# Mutating a minibinder against a Streptomyces GIY-YIG nuclease family protein

A phenylalanine in one of the target's loops, between a leucine and an asparagine, offers an aromatic ring to a binding partner. The target is a GIY-YIG nuclease family protein from Streptomyces, and the partner is a 67-residue minibinder. Every structure and outcome here is computed, and none is measured.

Target: MNALQPKGEPPERTALYRLYDASERLLYVGISNNLQTRWHHHTISKPWWHLVTRRDIQWHPDRTAADAAETEAIVTEEPLFNIDKVPRQTLRTGYYDDTADRKKARRLLRRDAKRHYFHVGRTVHITVLAERYEVSARTLYSEIMRGNEHCFSQSRMRITILYAPKF

Starting binder: MRELKDLSVDEFYYILDMLKENPDHPAVEDILELMLEAVKDKESPDFKELKKELEAFLEEVRRRRAQ

Computed backbone of the complex, before any changes:
């Protein structure tokens, strides 16, 4: 006896996946309806991918079910790399008091200079770096350029290091 | 096959900064030790600075656990 196929498309099922290292440590939990594409993006964007040795897949009937399971897994299983970031402000408007931003920018510029980030030949996107530092781009530009104007060639918001800046 | 030792210094800093966001996680100490082993023979100035930061954070993690 053949059951009739239901009309319309079935709900799109979504995988909950867990990524483990060689010692069975839970590194990351995620969801995807296309694991090959998602994991390919991880290989490009996540340096910790090199620690992954085992992957586990649990299918859920739709994205809503997978999303709820992901949330519970993150809370209860505490994967190492599921770090939620507060959405960053991309532009500060209306109020201008940049004292805290200047101090933060100086600290992070010095940290990254000590880490040799500002080596000769590197191109830095100022808006991208400001977003990563969680400071306004205007303040970061000012702190980069202060006493270092001769160190860079500039095209729009991109600067290329010609001489090592001092921060 | 890519191994941990083949990462750039910037990629190691990416991992280190992520570990610093979750310092009490039970895996942090062991991963720091793997990273130090992976870079033990690298002698460029950027890797020397990375090793100092890895060692400092590993000492901090060990101190937290001895508490």
């Amino acid at each position: 006896m053949n059951a009739l196929q239901p009309k319309g498309e079935p709900p799109e099922r979504t995988a909950l996946y867990r990524l483990y290292d060689a010692s069975e440590r839970l590194l990351y939990v995620g969801i995807s309806n296309n694991l090959q594409t998602r994991w390919h993006h991880h290989t490009i964007s996540k340096p910790w991918w090199h620690l992954v040795t085992r992957r586990d897949i649990q299918w859920h009937p739709d994205r809503t079910a997978a999303d709820a399971a992901e949330t519970e897994a993150i809370v209860t299983e505490e994967p190492l790399f599921n770090i939620d970031k507060v959405p960053r402000q991309t532009l500060r408007t209306g109020y201008y008091d940049d004292t805290a931003d200047r101090k933060k920018a100086r600290r992070l510029l010095r940290r990254d200079a000590k880490r040799h980030y500002f080596h000769v030949g590197r191109t830095v996107h100022i808006t991208v770096l400001a977003e990563r530092y969680e400071v306004s781009a205007r303040t970061l530009y000012s702190e980069i350029m202060r006493g270092n104007e001769h160190c860079f060639s500039q095209s729009r918001m991109r600067i290329t290091i010609l001489y090592a800046p001092k921060f | 096959m890519r191994e941990l030792k083949d990462l750039s210094v910037d990629e190691f800093y990416y991992i280190l900064d992520m570990l610093k966001e979750n310092p009490d996680h039970p895996a942090v100490e062991d991963i720091l030790e793997l990273m130090l082993e992976a870079v033990k023979d690298k002698e460029s100035p950027d890797f020397k600075e990375l090793k100092k930061e890895l060692e400092a954070f590993l000492e901090e993690v060990r101190r937290r656990r001895a508490q």

Initially, the binder's first helix lies across target P47, W48, L80, F81 and I83, and its N-terminal loop meets target H50 and L51. Each trial mutates the incumbent, the best design so far.

## Trial 1: Y13D and E53D

The Y13D/E53D variant is predicted to bind about as well as the starting design, which remains the incumbent. Binder Y13 and E53 both rest against target R115, E53 with a salt bridge. Neither aspartate keeps a stable contact and the binder repositions, suggesting that this patch is dispensable.

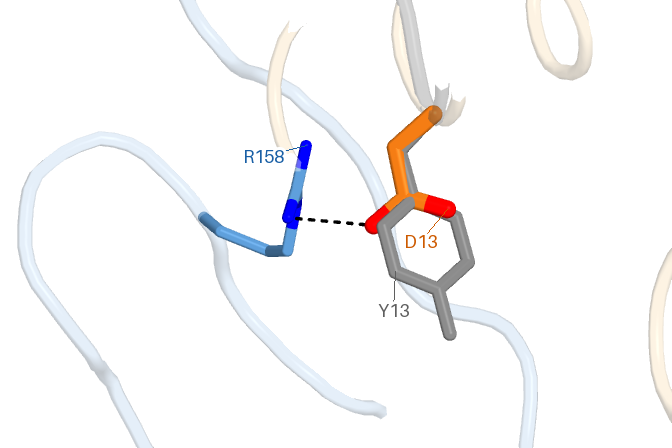
Y13D with target R158, showing the old side chain in gray, the new in orange and the target in blue. These views use one predicted model apiece and draw its polar contacts as dashes; the text counts only contacts that most of the models share.

## Trial 2: L4F and N22R

With L4F and N22R in place, the binder is predicted to outbind the incumbent, and both carry forward. In the N-terminal loop, the larger F4 keeps leucine's contact with target L51 and adds H50. After helix 1, R22 hydrogen-bonds to the backbone of target P79, whereas asparagine bonded to that of L80. Either could account for the gain.

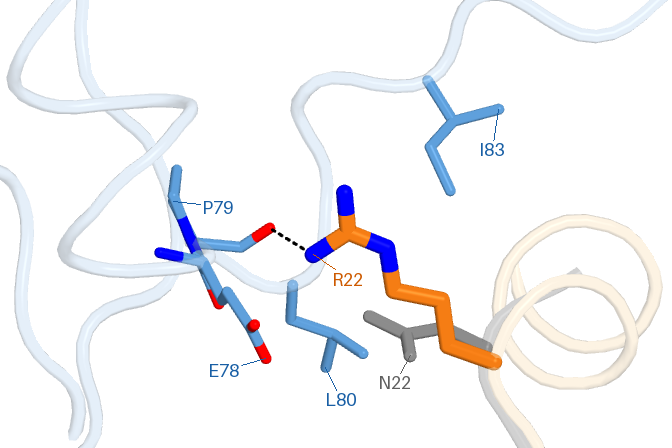
N22R with target E78, P79, L80 and I83.

## Trial 3: M18A

M18A: a worse binder in the prediction, so it is dropped. From helix 1, methionine reaches target W48, F81 and I83, while alanine touches only F81. Binder R22 gains contact with target L80, apparently too little to replace the lost hydrophobic surface.

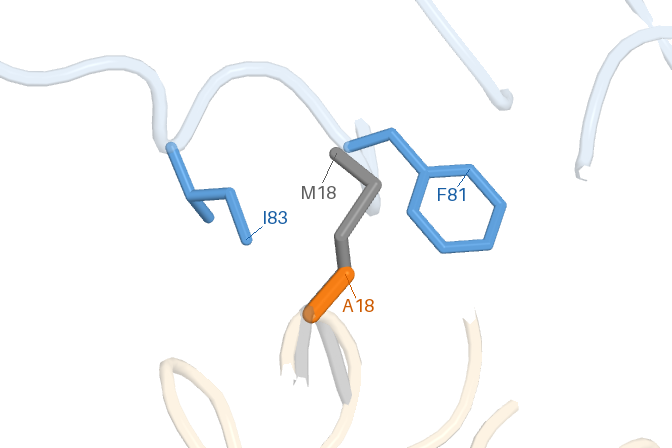
M18A with target F81 and I83.

## Trial 4: M18V

The M18V variant is modelled as no different from the incumbent in binding, and M18 stays. Valine gives up target W48 but retains F81 and I83, while binder L19 loses F81. A modest branched side chain seems to cover enough of this patch where alanine cannot.

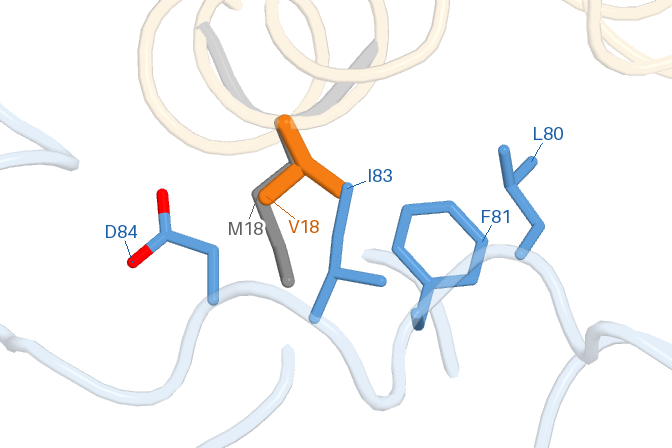
M18V with target L80, F81, I83 and D84.

## Trial 5: A27P

In the A27P variant, the computed bond with the target is weaker, and the incumbent stands. Proline, in helix 2, keeps alanine's contact with target R25 and adds L80. However, binder L7 loses target H50 and binder I31 loses target L51. The rigid ring may disturb how the helix sits.

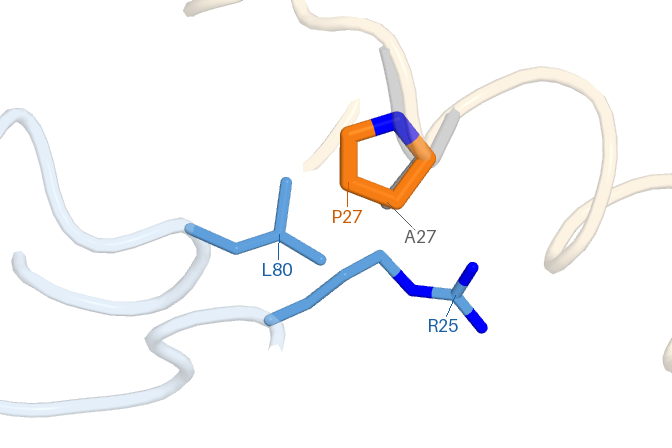
A27P with target R25 and L80.

## Trial 6: M18F and E53K

M18F with E53K is predicted to be a stronger binder and becomes the incumbent. F18 touches only target F81, without methionine's W48 and I83, and helix 3 position 53 has no lasting contact before or after.

The binder settles differently. Its R22 moves its backbone hydrogen bond from target P79 to L80, its P26 backbone bonds to target R25, and its E21 leaves target I83. Aromatic pairing with F81 is a plausible benefit, but the charge reversal may also contribute.

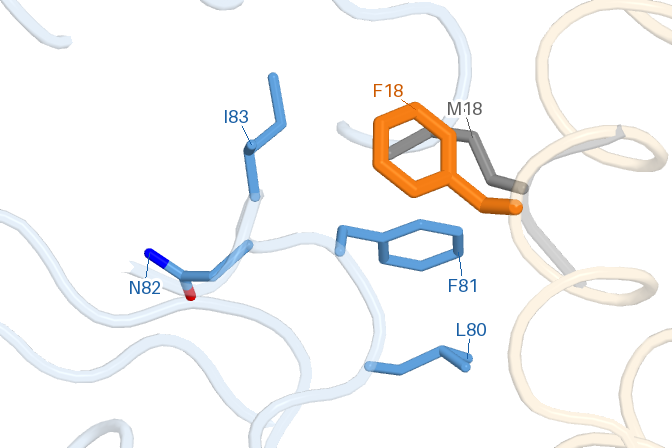
M18F with target L80, F81, N82 and I83.

## Trial 7: L7I and H25K

The L7I/H25K variant is predicted to bind far worse and is discarded. In the incumbent's loops, L7 touches target H50, while H25 lies against target L80 and hydrogen-bonds to the E78 backbone. The variant cannot be placed reliably. Flexible lysine may be a poor substitute for the compact ring, though isoleucine could share the blame.

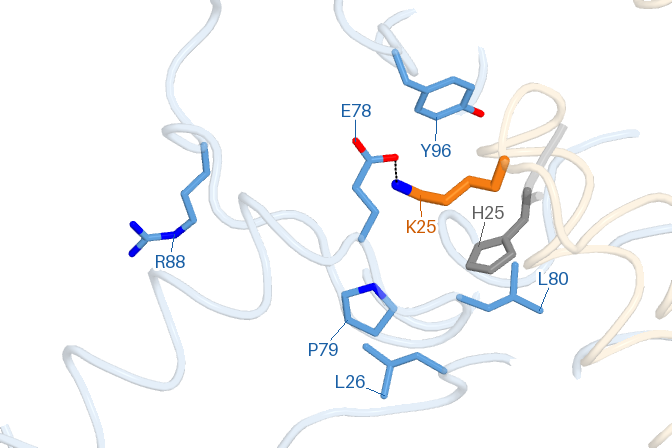
H25K with target L26, E78, P79, L80, R88 and Y96.

## Trial 8: L7S and F18I

With L7S and F18I, the binder appears in the model to match the incumbent, which is retained. Serine loses target H50, while isoleucine extends from target F81 to I83 and K85. As the binder moves, helix 1 gains contacts with target I83, K85 and Q89 but loses W48, and binder R22 and H25 lose bonds to the target's L80 and E78 backbone. These changes may offset one another.

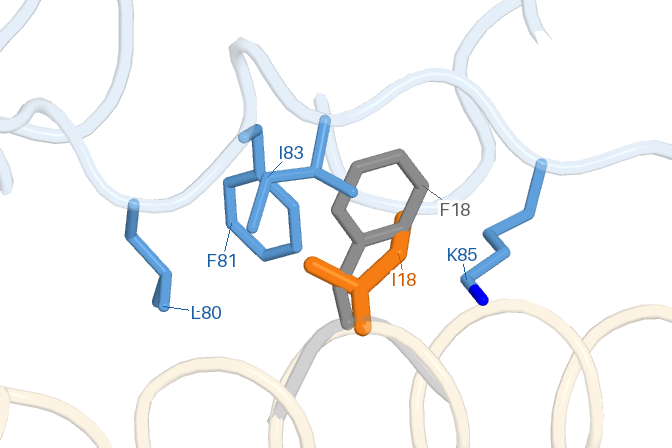
F18I with target L80, F81, I83 and K85.

## Trial 9: R2L and A27I

R2L with A27I: a much worse binder by prediction, and neither is kept. Beforehand, binder R2 hydrogen-bonds to target H50 through its own backbone, and A27 touches target R25. No trustworthy arrangement emerges afterwards. Leucine could in principle keep a backbone bond, so crowding at position 27 is plausible but unproven.

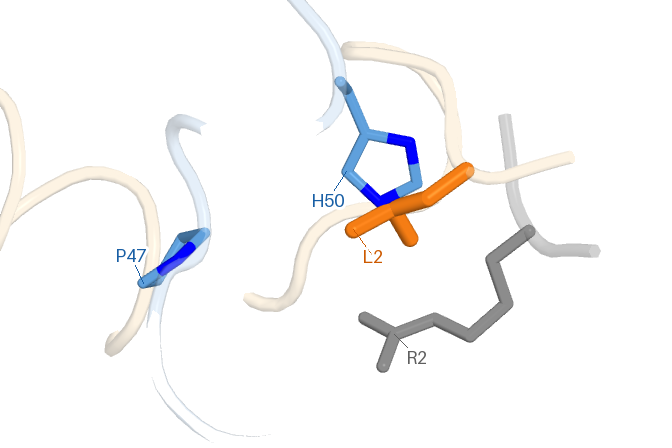
R2L with target P47 and H50.

## Trial 10: Y13F

The Y13F variant is expected to be a weaker binder than the incumbent, so tyrosine stays. The mutation removes a hydroxyl from helix 1, but neither residue holds a persistent contact with the target. The contacts do not explain the loss.

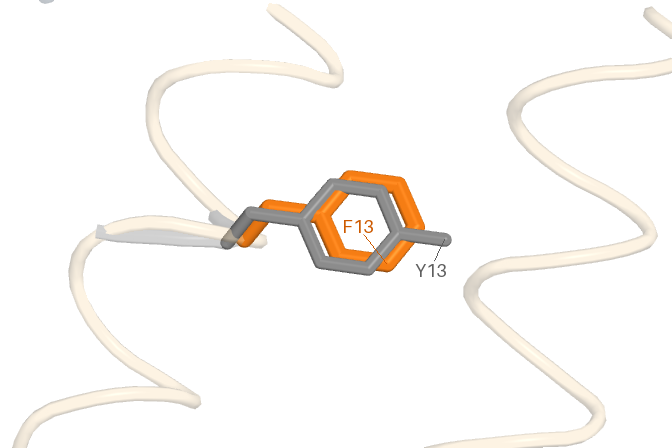
Y13F, with no target residue near enough to draw.

## Trial 11: Y14F and R22D

In the Y14F/R22D variant, the predicted bond is far weaker, and the pair is rejected. In the incumbent, Y14 rests on target P47, while R22 hydrogen-bonds to the backbone of target L80 and N82 and lies against L80 and Y96. The variant has no dependable placement. Aspartate is short and cannot donate to backbone carbonyls, making it the likelier cause, though Y14F is not tested alone.

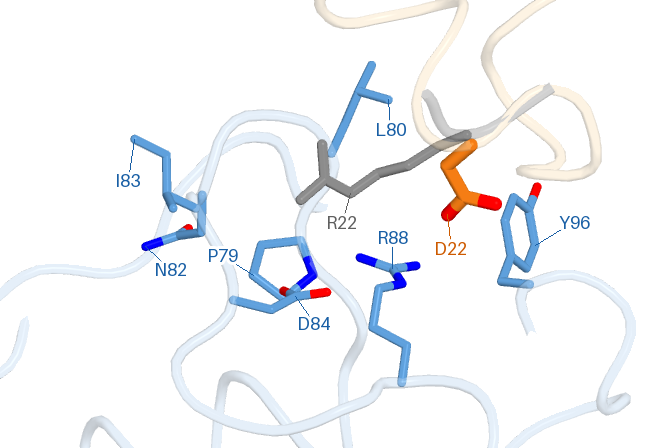
R22D with target P79, L80, N82, I83, D84, R88 and Y96.

## Trial 12: F18A

As a variant of the incumbent, F18A is computed to be a much weaker binder and is set aside. Alanine still touches target F81, but the binder slips. Its R22 trades the target's L80 backbone for P79, and its P26 loses the bond to target R25. New contacts with target K46 and I83 do not compensate. As in trial 3, position 18 seems to need more bulk than a methyl group.

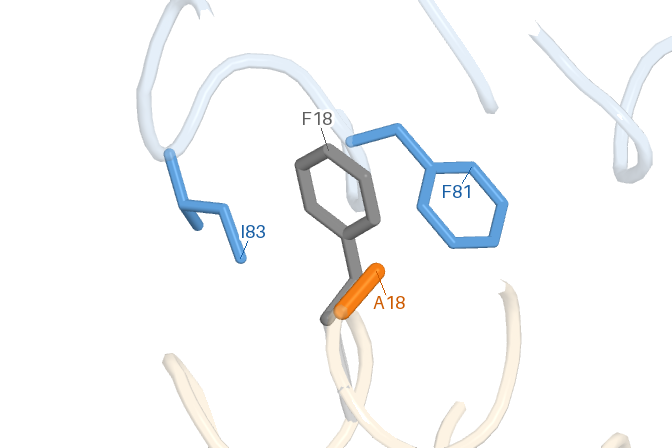
F18A with target F81 and I83.

## Trial 13: E11H and Y14M

The E11H/Y14M variant is predicted to bind far worse, leaving the incumbent unchanged. Both helix 1 positions still touch target P47, but the docking changes. Binder F18 gains target P47 and W48, while binder I15, R22 and P26 lose contacts with target F81, L80 and R25, respectively. Tyrosine's flat ring may suit proline better than methionine does, although the mutations cannot be separated.

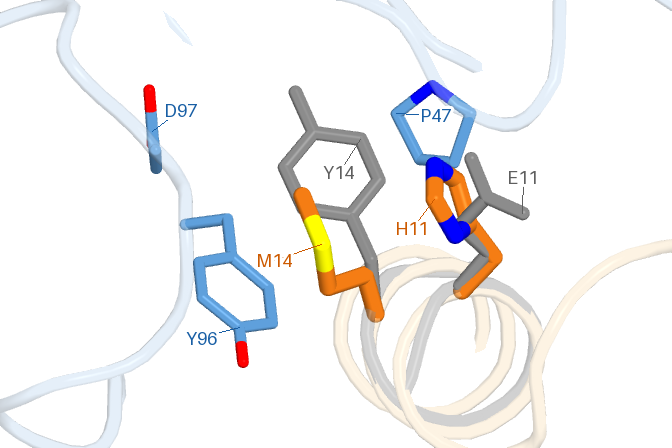
Y14M and E11H with target P47, Y96 and D97.

## Trial 14: F4L and I31F

With F4L and I31F, the modelled binder underperforms the incumbent and is not kept. Leucine retains target L51 but loses H50. In helix 2, F31 adds target R25 and L80 to isoleucine's L51 and F81. Meanwhile, binder P26 and D30 lose their hydrogen bond and salt bridge to target R25, and binder I15 leaves target W48. The new ring may displace that arginine, or the smaller L4 may be responsible.

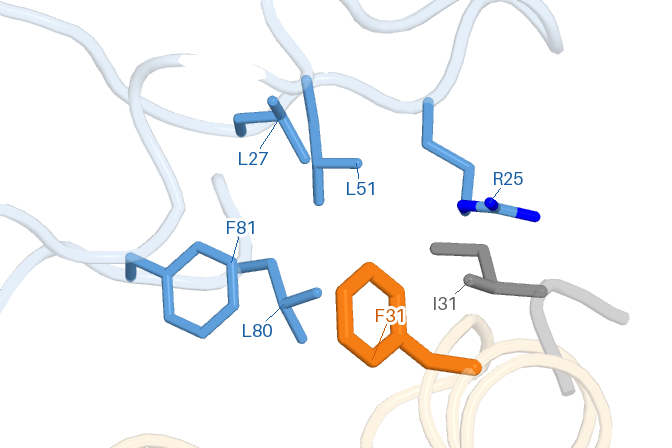
I31F with target R25, L27, L51, L80 and F81.

## Trial 15: R22Q

R22Q: a far worse binder in the prediction, so arginine stays. Its bonds to the target's L80 and N82 backbone give way to a complex that cannot be modelled with confidence. Glutamine can donate hydrogen bonds but is shorter and neutral. This lone mutation suggests that arginine's reach and charged guanidinium group anchor the current arrangement.

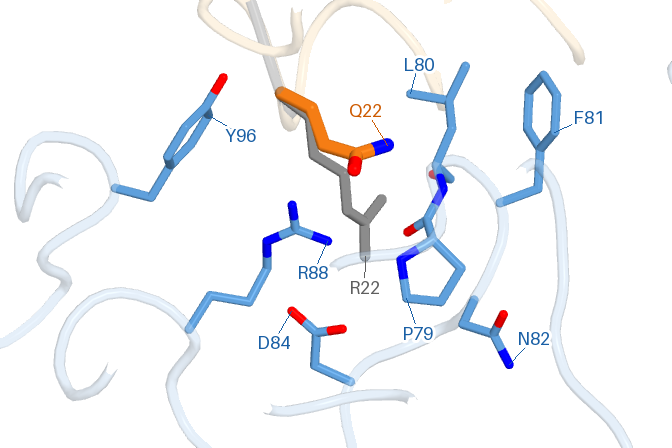
R22Q with target P79, L80, F81, N82, D84, R88 and Y96.

## Trial 16: D24Q

The D24Q variant is predicted to be a much stronger binder and becomes the incumbent. In the loop between helices 1 and 2, aspartate only grazes target Y95, whereas glutamine hydrogen-bonds to target E78. Replacing an acid with a longer, neutral donor probably suits that glutamate. Binder R22 adds a bond to the target's P79 backbone and binder D30 settles against target R25, though binder L7, I15 and H25 lose contacts with target H50, W48 and E78, respectively.

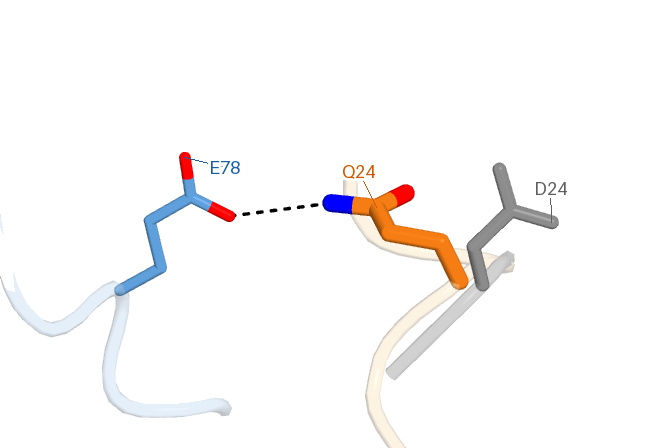
D24Q with target E78.

## The resulting design

The overall best carries L4F, M18F, N22R, D24Q and E53K. It is predicted to bind far better than the starting design, with a confidently modelled interface.

Final binder: MREFKDLSVDEFYYILDFLKERPQHPAVEDILELMLEAVKDKESPDFKELKKKLEAFLEEVRRRRAQ

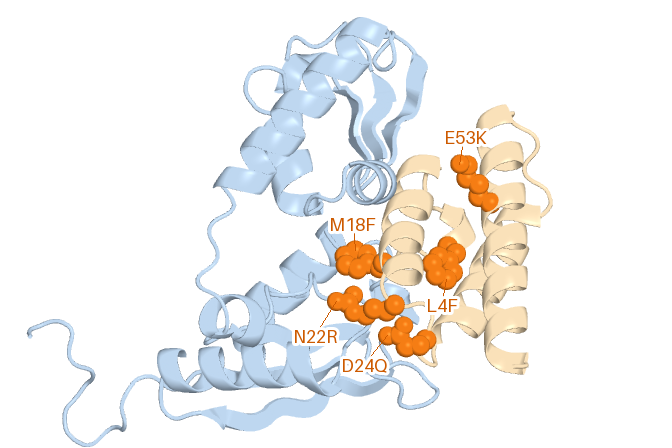
The final complex, with the target pale blue, the binder pale orange and the mutated side chains as orange spheres.

## What the target wants

The predictions favor polar and hydrophobic contacts side by side along the target's E78–D84 loop. Arginine at binder position 22 bonds to the backbone of target P79, L80 and N82 and forms a salt bridge with D84. Glutamine at binder position 24 pairs with target E78. Binder position 18 needs a hydrophobic side chain larger than alanine against target F81, with phenylalanine in the best design and isoleucine a possible alternative.

Around this core, the favored design keeps F4 against target H50 and L51, Y14 against P47, H25 against L80, I31 against L51 and F81, and A27 and D30 beside target R25. Evidence for most of these comes only from paired mutations or modelled contacts.

The predictions argue against alanine at binder position 18, glutamine at 22, aspartate at 24, proline at 27 and, for unclear reasons, phenylalanine at 13. Less certainly, they disfavor an acid at 22 and extra bulk at 27 or 31, where a new contact may cost the ones around it.